The target was a pseudaminic acid biosynthesis N-acetyl transferase from Bacteroidota.

Target sequence: MSLSMYPKKEFFLHNLSQLSIEGFSWEVIDNSHSNFILKWRNNPNNLKFFDNQKVLTLNDQIDFLNNYNKLDRIDLILKKEDIPIGVFNIKNLGTMPEYGALIGDELYRGKGIGLLAKNSILDYWFNVLDETIIYVKNKRINKKVIESNLRLGFGFYDEDDEYVILSLDKETYNTSK

Starting binder: MRRRFERFLRRLYRRREISRFDLELLLNQYDAGNFDEIRERAFRSSGRSREAFRRIIDFLRER

Nothing here was measured: every structure and every effect on binding is a computed prediction.

## F21E

Once F21E was introduced, the binder was predicted to hold the target far more loosely. In our first template, the starting design, Phe21 on helix 2 lay against the target's Met96, Glu98, Tyr135, Tyr157 and Ile165. With glutamate, no reliable pose emerged. A charge was probably a poor substitute for a ring in this largely hydrophobic patch.

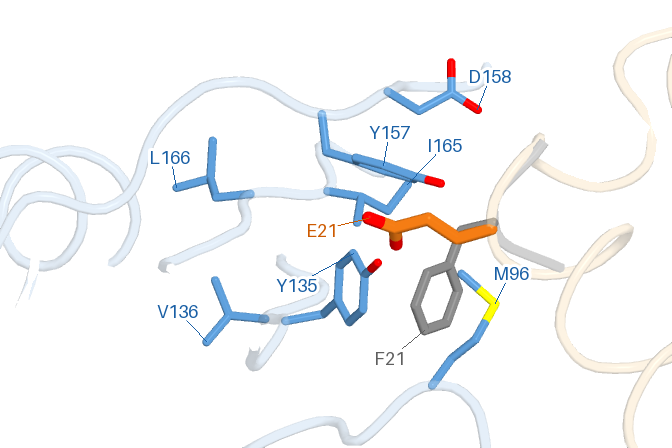
F21E overlaid on the earlier design's pose, with the old side chain gray, the new one orange, and target residues including Met96, Tyr135, Tyr157 and Ile165 blue. Only one of the repeated predictions is pictured each time, with dashes for its possible hydrogen bonds; the text follows the consensus of the predictions, so the two can differ.

## R44E

Predicted binding by the R44E design far surpassed that of the template. Arg44, on helix 3, had touched the target's Phe64 and hydrogen-bonded to Gln61, but it also sat near a positive target arginine. Glutamate instead formed salt bridges with the target's Arg73 and Lys91. Reversing the charge apparently turned repulsion into attraction, and this design became the template.

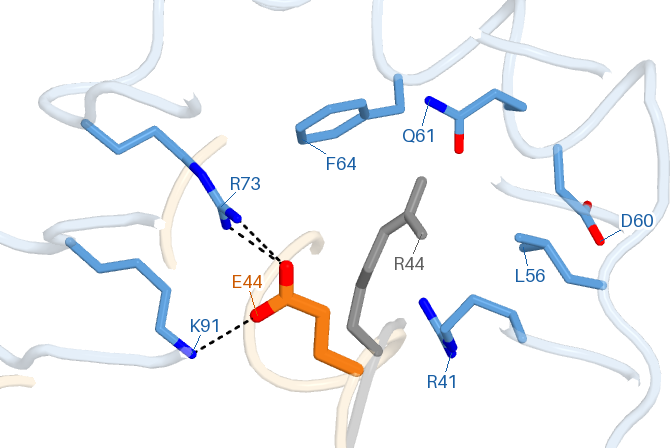
R44E with the target's Gln61, Phe64, Arg73 and Lys91.

## I18H

The computed verdict on I18H was a large loss. Ile18, in the loop before helix 2, only grazed the target's Asp160, yet histidine left the binder without a dependable pose. So slight a contact did not explain this; perhaps isoleucine supported the loop's shape.

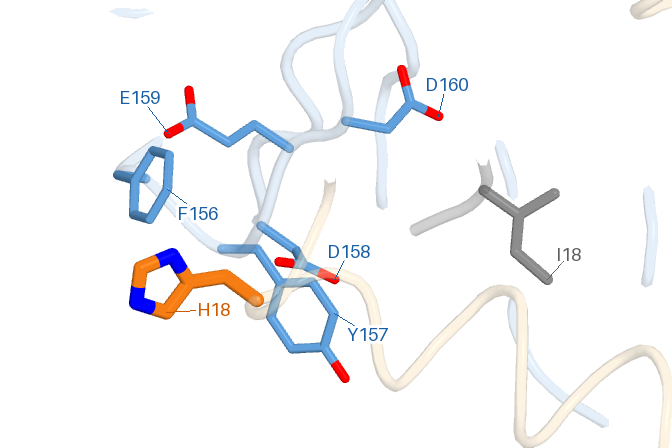
I18H overlaid on the earlier design's pose, beside target residues Phe156 through Asp160.

## F21Q

F21Q was likely a major setback. Like glutamate, glutamine gave no trustworthy pose, so removing the negative charge was no remedy. Both results suggested that the patch around the target's Met96, Tyr135 and Tyr157 needed a large nonpolar partner.

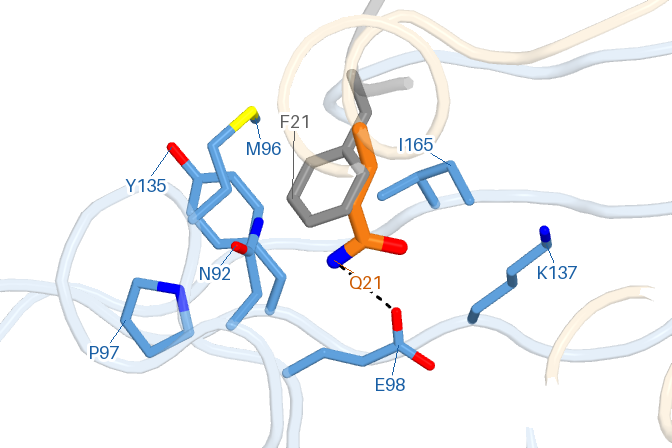
F21Q with the target's Met96, Glu98, Tyr135 and Ile165.

## Q29Y

With Q29Y in place, the binder was expected to bind about as before. Gln29, on helix 2, had just brushed the target's Asn92, and tyrosine made a hydrogen bond to it. A bond at the rim may merely replace one to water. We kept the template.

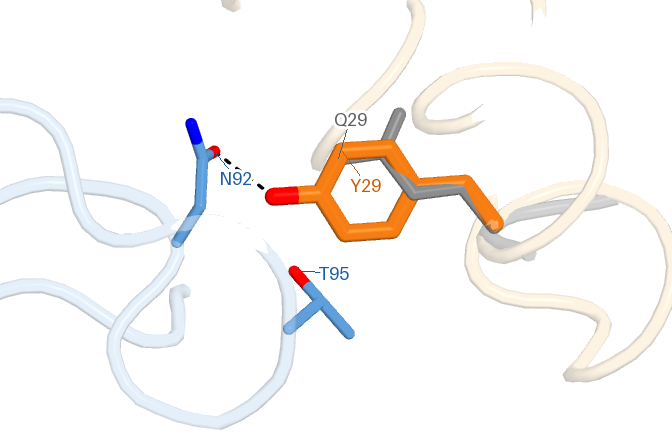
Q29Y with the target's Asn92 and Thr95.

## E37R

Modelled binding by the E37R design trailed far behind the template's. Glu37, on helix 3, had rested against the target's Leu71 and hydrogen-bonded to the backbone of Asp72. Arginine instead bonded to the target's Asn92 and approached the like charge of Lys91, and the whole binder shifted. Losing the backbone bond probably mattered, and repulsion may have added to the cost.

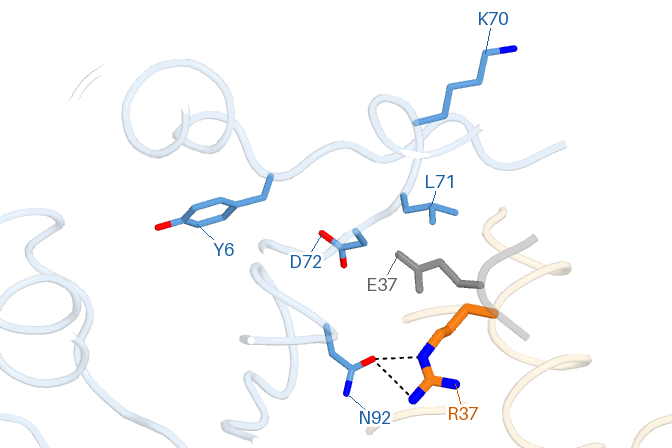
E37R with the target's Leu71, Asp72 and Asn92.

## F43M

The predicted call for F43M was a loss. Phe43, on helix 3, had leaned on the target's Lys54, Leu56 and Asp60. Methionine gave that up, leaving a backbone hydrogen bond to the target's Asn52. A flexible chain presumably covered this surface less well than a broad, rigid ring.

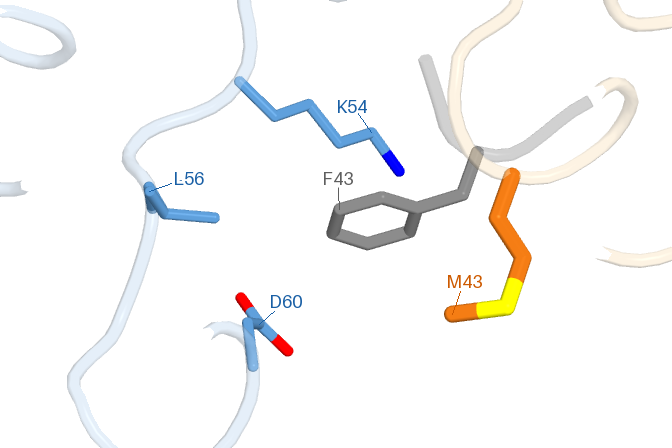
F43M with the target's Lys54, Leu56 and Asp60.

## R16H

R16H was likely a large step backward. From its loop, the binder's Arg16 had formed salt bridges with the target's Glu159 and Asp161, along with a backbone hydrogen bond to Asp161. Histidine kept no lasting contact. Shorter and mostly uncharged, it seemed unable to engage this acidic loop.

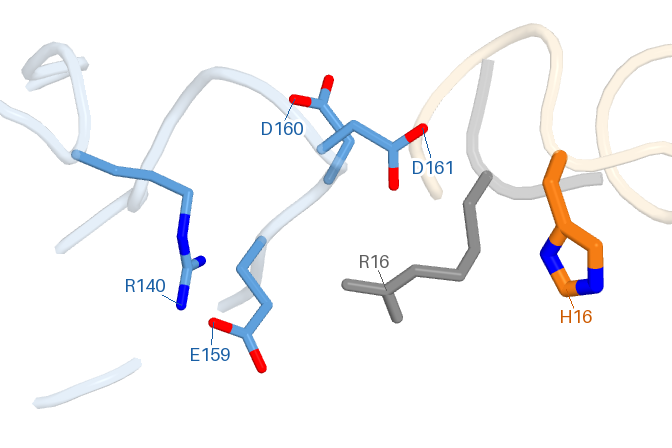
R16H with the target's Arg140, Glu159, Asp160 and Asp161.

## R41N

Once R41N was made, the binder was predicted to bind more loosely. Its Arg41, on helix 3, had paired with the target's Glu98, despite the positive Lys91 and Lys137 nearby. Asparagine scarcely reached the target, just skimming Asn92. The salt bridge was apparently worth more than relief from those like charges.

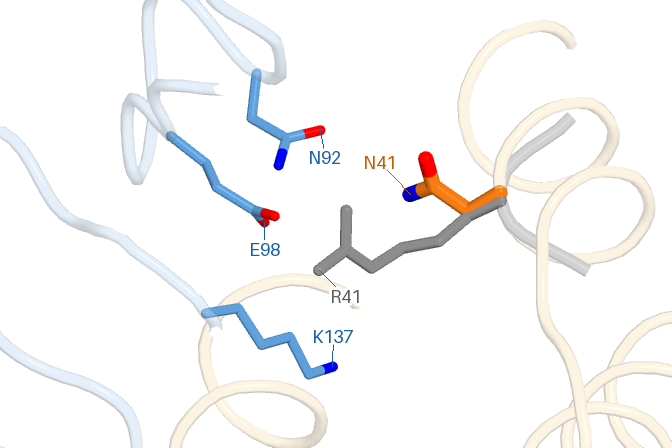
R41N with the target's Asn92, Glu98 and Lys137.

## S46L

Computed binding by the S46L design fell far short of the template's. Ser46, in the loop after helix 3, had hydrogen-bonded to the target's Lys139 and Tyr163. Leucine lost those bonds and lay against the target's Asn52. This polar spot seemed to suit a small hydroxyl better than hydrophobic bulk.

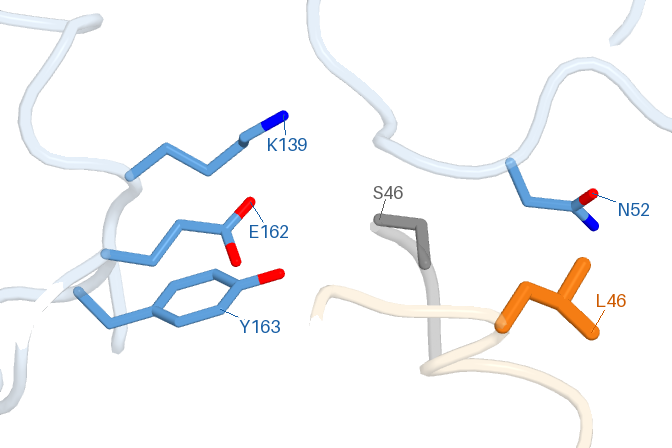
S46L with the target's Asn52, Lys139 and Tyr163.

## R20Y

The modelled result for R20Y was a large loss. Arg20, at the start of helix 2, had made a backbone hydrogen bond to the target's Asp158, and tyrosine yielded no credible pose. That bond alone did not explain the result, though a positive charge may have helped beside this acidic stretch.

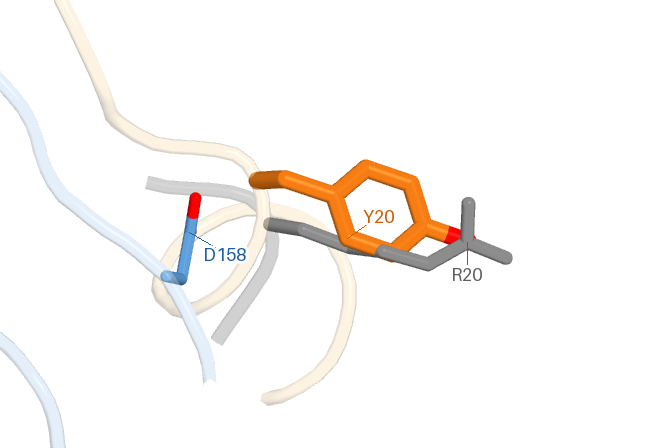
R20Y with the target's Asp158.

## G47Y

G47Y was likely a setback. The binder's Gly47, in the loop before helix 4, had lightly touched the target's Asp51 and Glu162, whereas tyrosine found no stable partner. Glycine permits backbone angles that other residues resist, so the loop may have needed that freedom.

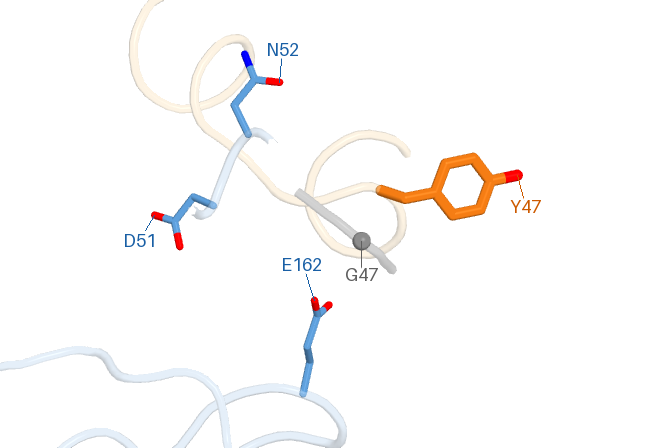
G47Y with the target's Asp51, Asn52 and Glu162.

## E37V

On taking up E37V, the binder was expected to bind far more weakly. No convincing pose remained. Valine might have suited the target's Leu71, but its side chain could not reproduce glutamate's hydrogen bond to the Asp72 backbone, a plausible reason for the loss.

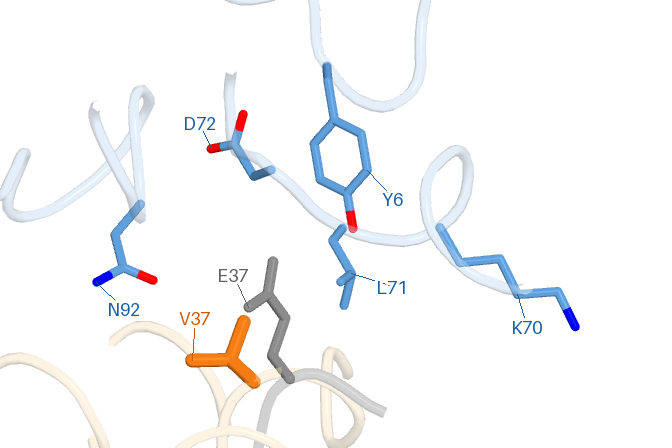
E37V with the target's Leu71, Asp72 and Asn92.

## E37Y

Predicted binding by the E37Y design lagged far behind the template's. Tyrosine packed against the target's Asn92 and hydrogen-bonded to it, abandoning Leu71 and Asp72. As with arginine, a bond to Asn92 apparently could not replace the original contacts.

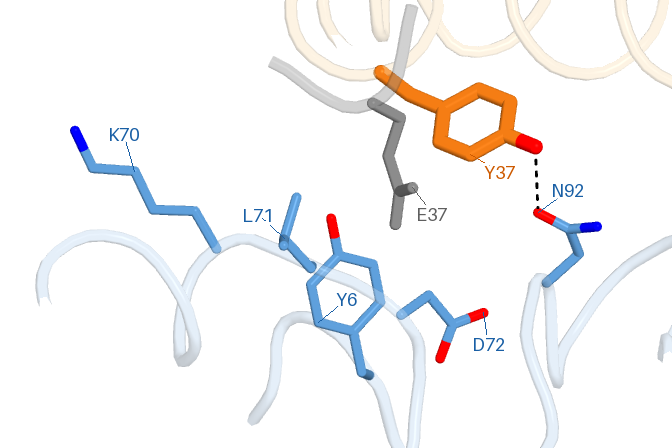
E37Y with the target's Leu71, Asp72 and Asn92.

## R50Y

The computed call for R50Y was essentially no change. Arg50, on helix 4, had only a glancing contact with the target's Asn52 and Lys54, and tyrosine had no persistent one. There seemed little to lose here, and the template stayed.

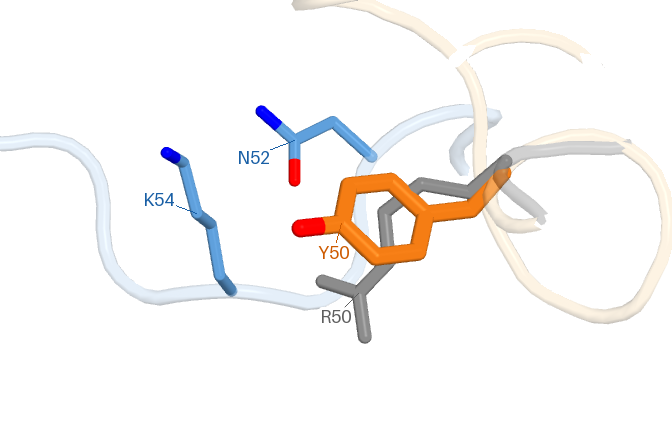
R50Y with the target's Asn52 and Lys54.

## D36Y

D36Y was likely a step backward. Asp36, on helix 3, had sat against the target's Asn67 and Lys70. Tyrosine kept both and reached Leu71 too, so the added contact did not account for the loss. Perhaps the negative charge had been useful near the lysine.

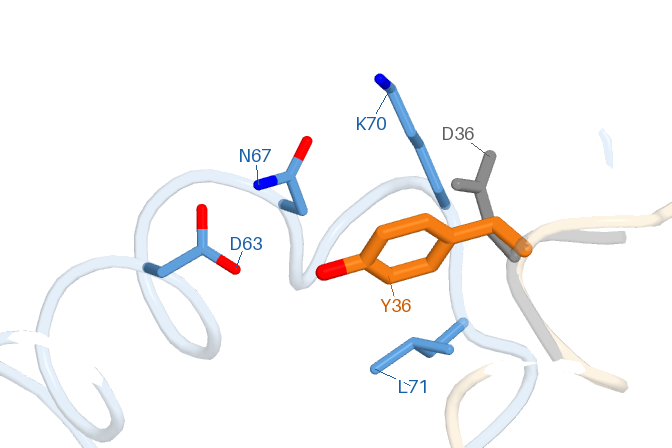
D36Y with the target's Asn67, Lys70 and Leu71.

## E37T

With E37T adopted, the binder was predicted to grip far more loosely. Threonine only skimmed the target's Leu71 and Asn92, and its hydroxyl made no bond to Asp72. None of the replacements for Glu37 had shown that bond, which suggested that glutamate's reach and hydrogen-bond acceptor were both needed.

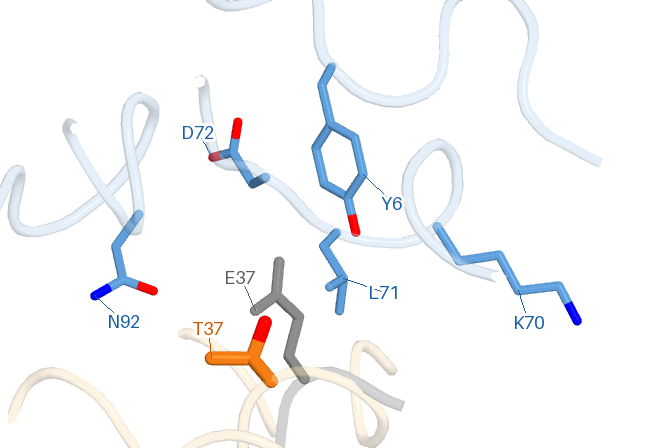
E37T with the target's Leu71, Asp72 and Asn92.

## E40Q

Modelled binding by the E40Q design far exceeded the template's. On helix 3, glutamine lay against the target's Phe64 and Leu71, just as glutamate had. Elsewhere, the binder's Ser46 settled against the target's Asp51, and its Arg50 against Lys54. The local contacts did not explain the gain, but a neutral amide probably cost less than a charge to tuck against hydrophobic residues. This design became the template, with R44E retained.

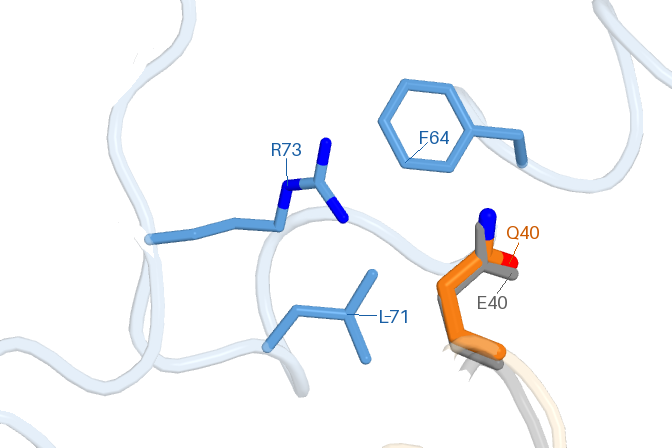
E40Q with the target's Phe64, Leu71 and Arg73.

## I56V

The predicted verdict on I56V was a large loss. Neither isoleucine nor valine at this helix 4 position stayed in contact with the target, so direct contacts offered no explanation. The smaller side chain may have loosened the binder's own packing. We left the template unchanged.

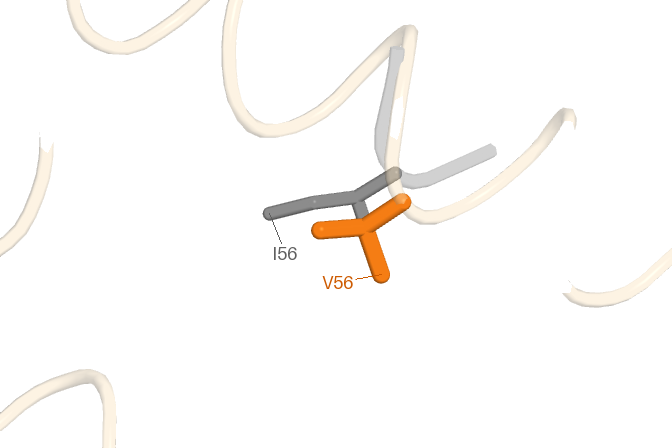
I56V, with no target residue close enough to be drawn.

## What the target asked of a binder

The best design carried R44E and E40Q. It was predicted to bind far better than the starting binder, with a confidently modelled interface.

Final binder: MRRRFERFLRRLYRRREISRFDLELLLNQYDAGNFDEIRQRAFESSGRSREAFRRIIDFLRER

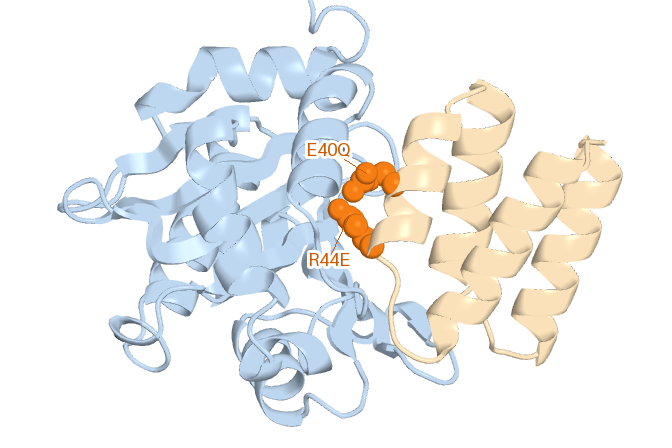
The final complex, with the target pale blue, the binder pale orange, and the side chains that differ from the start as orange spheres.

The predictions favored aromatic rings at binder positions 21 and 43, the first against the target's Met96, Tyr135, Tyr157 and Ile165, the second against Leu56 and Asp60. At position 40, they preferred neutral glutamine to glutamate beside the target's Phe64 and Leu71.

They also favored charges matched to their local partners: the binder's Glu44 with the target's Arg73 and Lys91, its Arg41 with Glu98, and its Arg16 with Glu159 and Asp161. Particular hydrogen bonds appeared to matter too, from the binder's Glu37 to the target's Asp72 backbone, and from its small Ser46 to Lys139 and Tyr163.

The predictions argued against polar residues at binder position 21, bulk at 46 or 47, and every replacement tried at 37. Tyrosine brought no benefit at 29 or 50 and did harm at 20 and 36. Finally, they favored keeping Ile18 and Ile56, which had little or no contact with the target but may have held the binder in shape.